# A nanobody on the helical face of HigA

The surface our nanobody covers on HigA, a bacterial antitoxin, is built from several helices and their connecting loops. It offers leucines and aromatic rings, with glutamates along one edge. A structure prediction model supplies every structure and binding outcome here, so nothing is measured.

The target sequence: MSRPPTHPGEYIEETLEELNMSARELSLVLGVPTNRITEIVRGRRGITADTALRIGRWLGTGPDVWMNLQKTWELRTAEQDHGADIERSVRPREVAEADSPVYGT

The starting nanobody: QVQLVESGGGLVQAGGSLRLSCAASGSISRFLTMGWYRQAPGKQRELVAVIIVMSIKLYADSVEGRSTISSDNAKNTVYLQLSSLKPEDTAVYYCNAGYQNEESLAATDDYWGQGTQVTVSS

The two are predicted to dock like this:
Amino acid sequence: MSRPPTHPGEYIEETLEELNMSARELSLVLGVPTNRITEIVRGRRGITADTALRIGRWLGTGPDVWMNLQKTWELRTAEQDHGADIERSVRPREVAEADSPVYGT
Amino acid sequence: QVQLVESGGGLVQAGGSLRLSCAASGSISRFLTMGWYRQAPGKQRELVAVIIVMSIKLYADSVEGRSTISSDNAKNTVYLQLSSLKPEDTAVYYCNAGYQNEESLAATDDYWGQGTQVTVSS
């Protein structure tokens, strides 16, 4: 059973732990302020495109998987926090239905 | 120094499945990353799936839900299971492994296999 989606920072934290590498050391590798890394690891800061490019280059993955993790976390978190309110307050725009029955089913 | 040998490619019908294998000449437990990339004709090489620190499994959007990366440390082998194959999956698939460079935290040492062709026919 799925819990809230994993914040991308959890993967970064696990990587640092396995490498015995500090957030400060990663910040030097990536050329960013140390607090950017610590806040990401703690789930307080998202991964921006700039950070995704830097991590993606470091790990050889490219940026896209990191941006996807961030997108998924943001969407699922927002759905959990606001989904019911959004469904109640925002009506879907009317669209043509290709499969609509002529006389109902 | 490290050799990677891919196998399992071939011709398959759309909707079918393949399992790719990448055997390493040494222990895979020491890799920072190990994974699969692909390159279709006229396109840039792209990530398919990766295991980071032999624990974290990440997938490109194009294959999420229809691929599984796994490892067998005893055999020093990483696998990529692809299912629900589409003609768009046709490419040369490369195994890649990266070490953290011991002299510089900013660098990794990468090793690439020769590639295995996957062709998905309609």

We number each chain sequentially, without an antibody numbering scheme. At the start, the binder's CDR1 rests on the target's L19 and L59, while CDR2 covers target residues Y11, E14, T15, E18 and W66. The framework reaches from the target's G60 to K71, and CDR3 touches its M21 and E25. Each mutant is built on the baseline, our best design so far, and compared with it.

## The hydrophobic patches under CDR1 and CDR2

We begin with L32K, L58W, L105R and T108S, and predicted binding is far weaker. The nanobody settles into a different pose. Its residue 32 leaves the target's L19 and L59, its new tryptophan loses the target's W66, and its R105 lies near the target's R57. Replacing leucines with positive charges plausibly costs packing and adds repulsion.

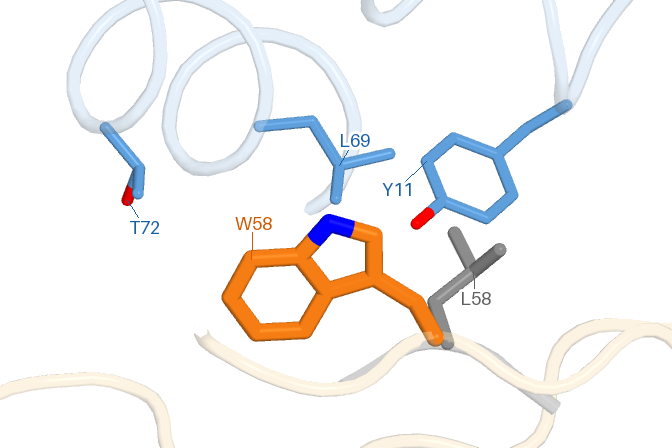
L58W near target Y11, L69 and T72, with the old binder laid onto the new pose (old side chain gray, new orange, target blue). Throughout, dashed lines are the polar contacts of just the one model drawn; a bond that most other predictions lack is treated as absent in the text.

Next come L32V, V53L, I56V and T108V, which score far below the baseline. The pose changes again: binder residue 53 moves from the target's T15, E18 and L19 to L59, and residue 56 leaves the target's Y11. All the new side chains are hydrophobic, so shape seems to matter too.

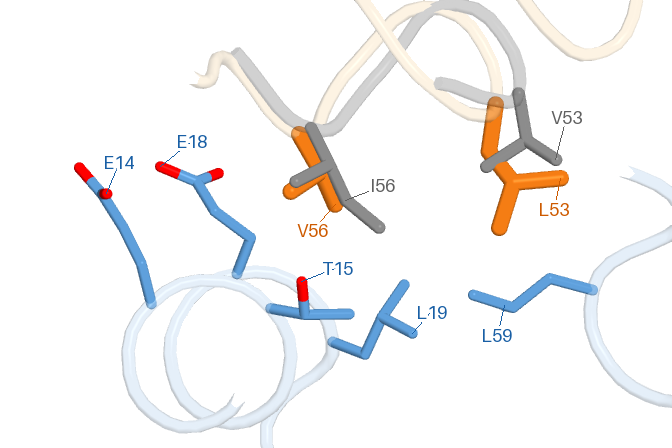
I56V and V53L with target E14, T15, E18, L19 and L59, the old binder laid onto the new pose.

With R30S, L32I, V53A and S55K, predicted binding is about unchanged. The binder's K55 replaces a hydrogen bond to the target's E14 with salt bridges to E14 and E18. Meanwhile, its residues 32 and 53 loosen their hold on the target's L19, so gains and losses may cancel.

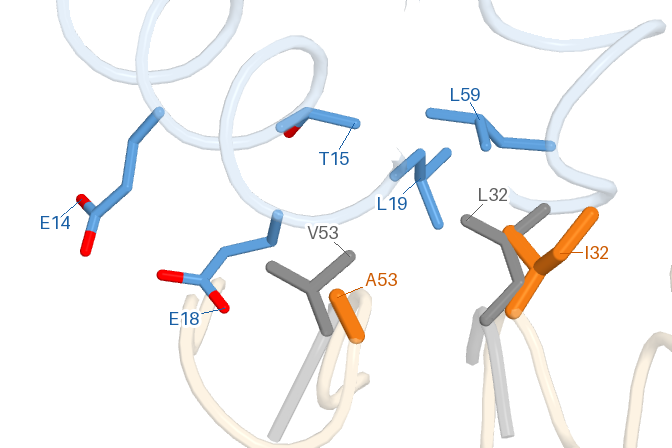
V53A and L32I with target E14, T15, E18, L19 and L59.

The mutant carrying V53Y, S55H, A106F and T108L is expected to be a far weaker binder. It has no reliable placement, leaving us no new contacts to read. Binder V53 normally sits against the target's T15, E18 and L19, where a tyrosine may not fit.

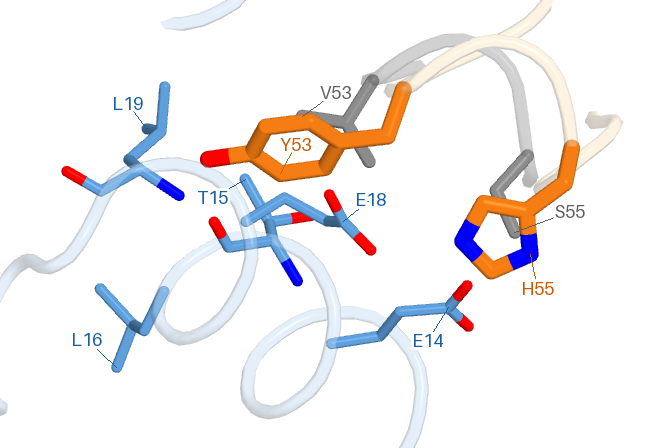
V53Y and S55H laid onto the earlier pose, with target E14, T15, L16, E18 and L19.

Pairing I52L with L105M weakens predicted binding. The binder's methionine keeps the leucine's contacts with the target's M21 and E25, but binder L52 loses the target's T15 and holds only W66. That suggests isoleucine's branching fits better, though neither swap is tested alone.

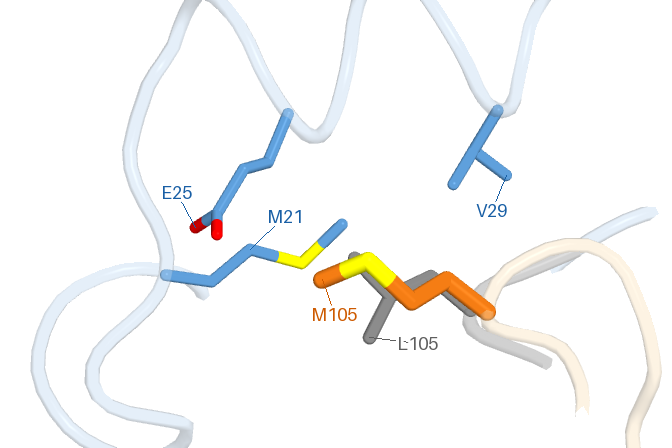
L105M with target M21, E25 and V29.

## Around the target's L59 and G60

M54L with G98N scores above the baseline and replaces it. Binder residue 54 has no lasting target contact before or after, and the new N98 only grazes the target's L59 and G60. Elsewhere, binder T33 gains a hydrogen bond to the target's L59 backbone, and CDR2 gains some packing while losing some. The benefit may be indirect, through loop shape.

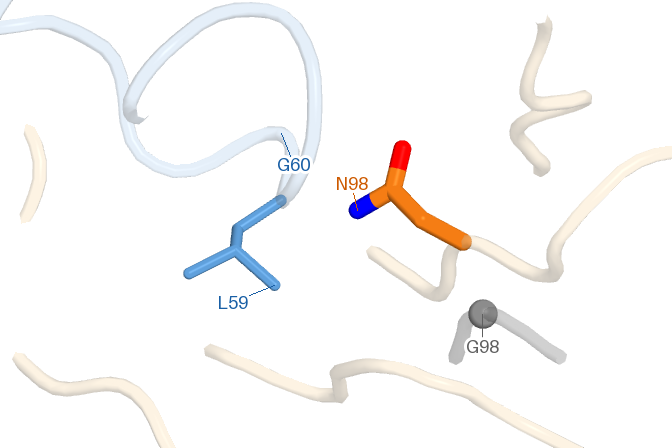
G98N with target L59 and G60.

Now take R30S, V53G, L105H and A106Q: predicted binding is much weaker. Binder H105, unlike the baseline's leucine, packs against the target's M21 and forms a backbone hydrogen bond to W58. But glycine at binder position 53 gives up packing on the target's E18 and L19, and may make CDR2 too flexible.

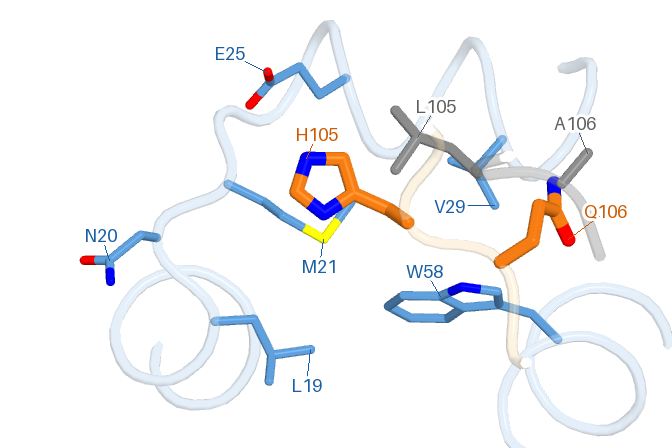
L105H and A106Q with target L19, N20, M21, E25, V29 and W58.

## CDR2 and its neighbours

L32F, S55Y, I56V and L58V together score far below the baseline. The binder's F32 loses the target's L19 and L59, and its shorter V58 no longer reaches the target's V65 or W66. Both hydrophobic patches lose cover, a likely reason for the drop.

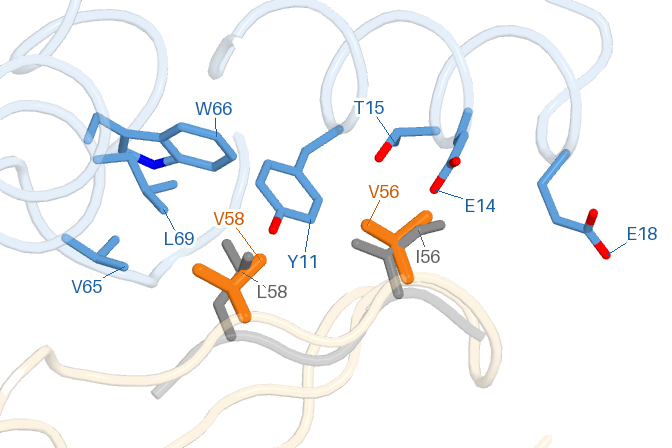
L58V and I56V with target Y11, E14, T15, E18, V65, W66 and L69.

For T33M, V53N, I56Y and N98L, we expect a far weaker binder. No convincing pose emerges. The swaps remove the binder's threonine beside the target's L59, put a polar group by its L19 and add bulk near its Y11. Any of these could contribute.

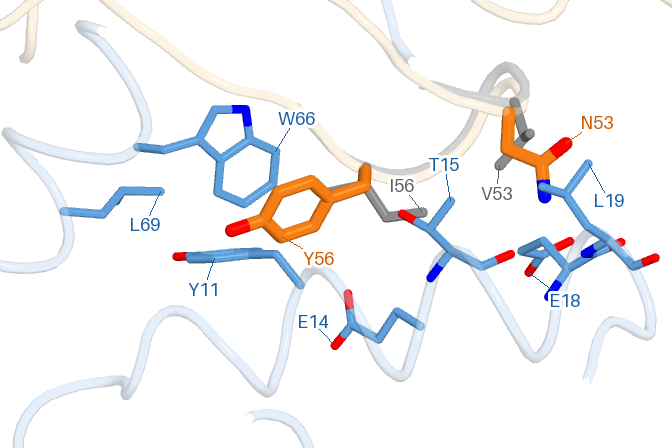
I56Y and V53N laid onto the earlier pose, with target Y11, E14, T15, E18, L19, W66 and L69.

Predicted binding is also far weaker with V50L, V53H, I56V and L105I. The nanobody repositions, and its H53 hydrogen bonds to the target's L59 backbone instead of packing on E18 and L19. Binder residue 50 leaves the target's T61, and residue 56 leaves Y11. The new bond apparently cannot repay the lost fit.

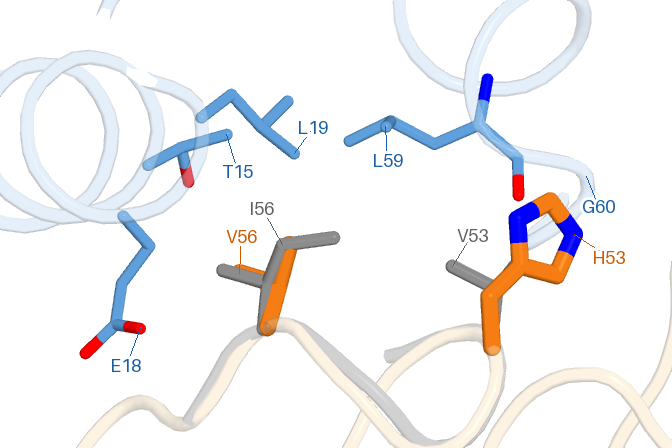
I56V and V53H with target T15, E18, L19, L59 and G60, the old binder laid onto the new pose.

The pair L32F and S55F scores well below the baseline, by a large margin. The complex cannot be placed with confidence. A ring may be too bulky between the target's L19 and L59, or poorly suited to its acidic edge at E18.

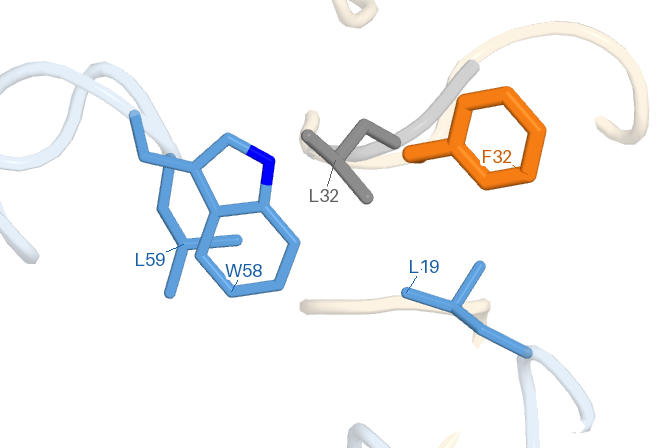
L32F laid onto the earlier pose, with target L19, W58 and L59.

## CDR3 and the target's W58

T33L, L105Y, A106W and T108F give much weaker predicted binding. Again, the pose is uncertain. Three rings enter a loop that only brushed the target's V29, R57 and W58, and the binder loses T33, its hydrogen-bonding partner for the target's L59. We cannot separate these effects.

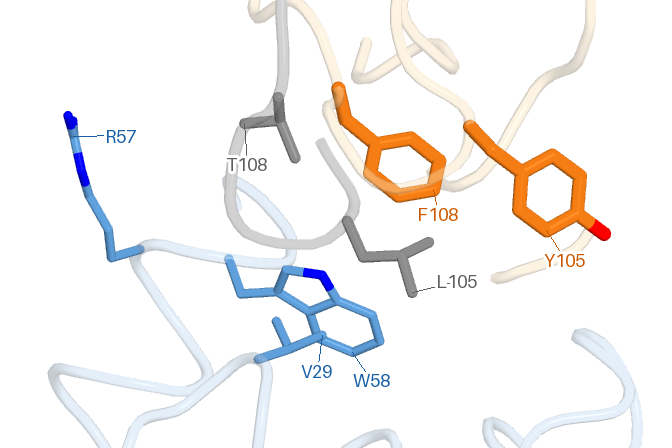
T108F and L105Y with target V29, R57 and W58.

With S55K, L105F, A107P and T108A, we expect a stronger binder, and this becomes the baseline. Binder K55 forms salt bridges with the target's E14 and E18. In CDR3, F105 goes from glancing contact to packing on the target's M21 and E25, with a backbone hydrogen bond to W58. Binder P107 newly packs on that tryptophan and may stiffen the loop, while A108 stays clear of the target.

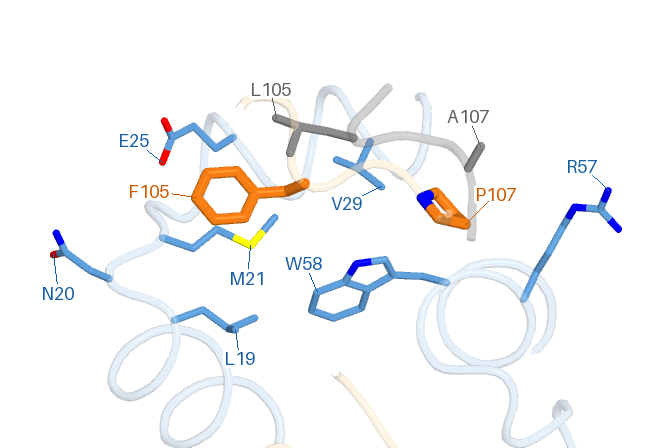
L105F and A107P with target L19, N20, M21, E25, V29, R57 and W58.

Adding L32V, Y99R, Q100L and N101D strengthens predicted binding, so we carry all four forward. Binder V32 keeps the target's L19 and L59, showing that valine can fit here despite its earlier appearance in a displaced mutant. Binder residue 100 moves from the target's L19 to W58, a suitable partner for leucine, and binder I52 regains the target's W66. The new R99 and D101 make no lasting contact with HigA.

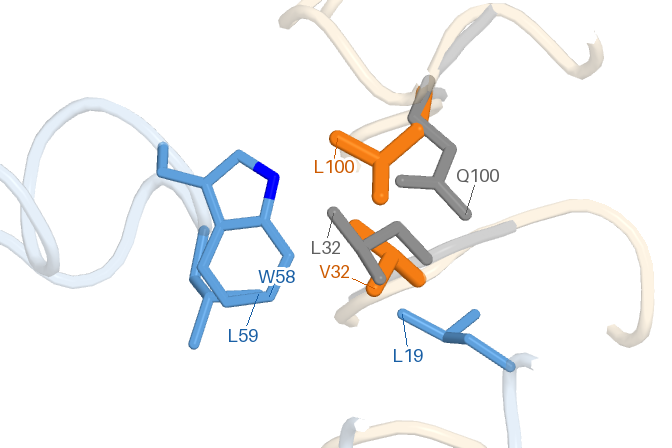
L32V and Q100L with target L19, W58 and L59.

F105G with A106L scores about level with the baseline. Binder G105 loses the packing on the target's M21 and E25 but keeps the backbone hydrogen bond to W58, while binder L106 now packs on the target's V29. The ring therefore looks dispensable, at least with this neighbouring leucine.

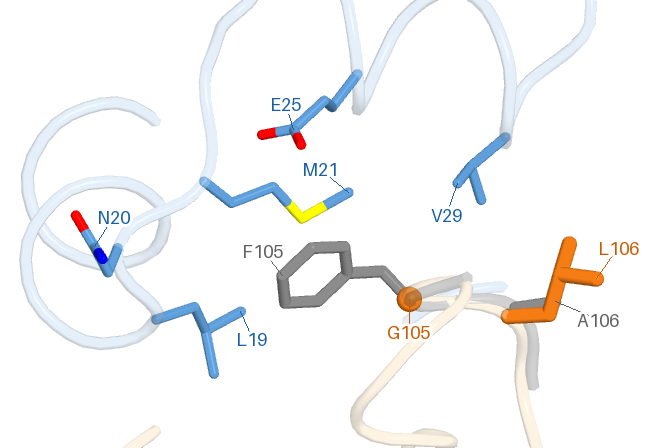
F105G and A106L with target L19, N20, M21, E25 and V29.

## The aromatic patches on either side

Predicted binding becomes far weaker with I52Y, N98Q, F105Y and P107T. There is no dependable pose to inspect. Tyrosine may crowd the space binder I52 fills between the target's T15 and W66, and the proline against the target's W58 is gone.

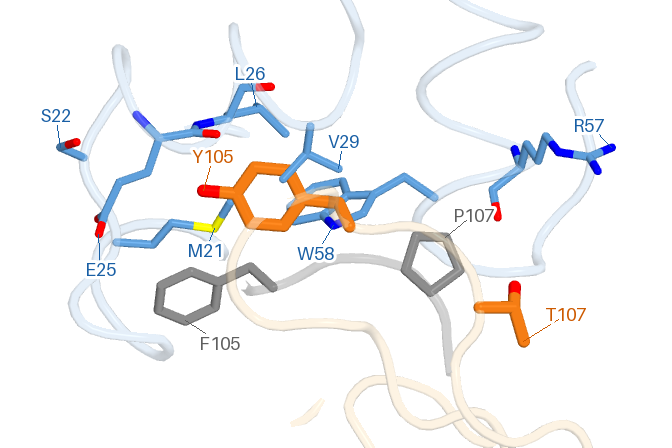
F105Y and P107T laid onto the earlier pose, with target M21, S22, E25, L26, V29, R57 and W58.

The combination I56Y, L58F, L100K and P107M scores far below the baseline. Binder Y56 gains a hydrogen bond to the target's E14 but loses T15, and binder F58 loses the target's W66. Binder K100 brings charge against the target's L19 and W58, while M107 keeps W58 and adds L59. The larger rings probably disturb CDR2's fit.

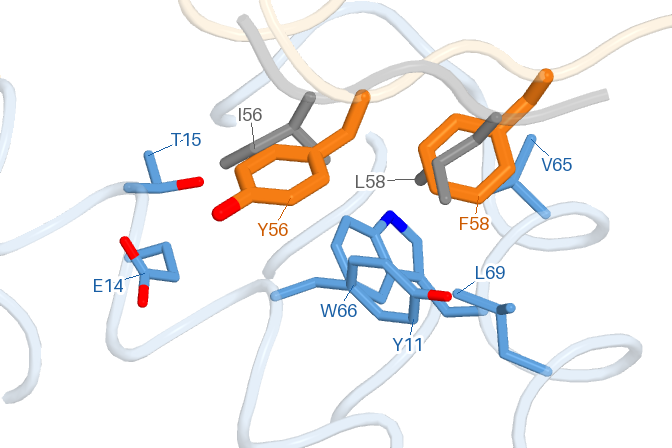
L58F and I56Y with target Y11, E14, T15, V65, W66 and L69.

## What this surface wants

Our best design combines M54L and G98N; S55K, L105F, A107P and T108A; and L32V, Y99R, Q100L and N101D. It is expected to bind far more strongly than the start, with a confidently modelled interface.

Its sequence: QVQLVESGGGLVQAGGSLRLSCAASGSISRFVTMGWYRQAPGKQRELVAVIIVLKIKLYADSVEGRSTISSDNAKNTVYLQLSSLKPEDTAVYYCNANRLDEESFAPADDYWGQGTQVTVSS

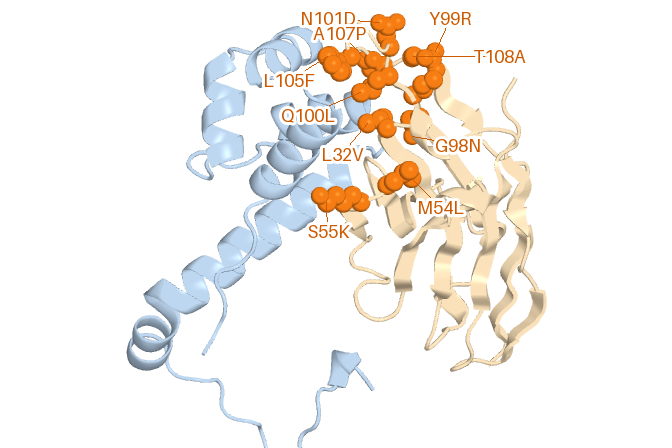
The whole complex, with the target pale blue, the binder pale orange and side chains that differ from the start as orange spheres.

The predictions favor compact, branched side chains at the core. Binder V32 covers the target's L19 and L59, while binder I52, V53, I56 and L58 cover the target surface from Y11 to L19 and from V65 to L69. Around them, binder T33 and Y37 hydrogen bond to the target's backbone at L59 and G60. Charges suit the edges, where binder K55 meets the target's E14 and E18, and binder D61 meets its K71.

In CDR3, the predictions favor hydrophobic cover for the target's W58, supplied by binder L100 and P107, plus a backbone hydrogen bond from position 105. They disfavor aromatic rings at binder positions 32, 52, 53, 55, 56 and 58, bulkier replacements for T33, and charges against the hydrophobic patches. Because the swaps always come in groups, these preferences remain inferences from combinations.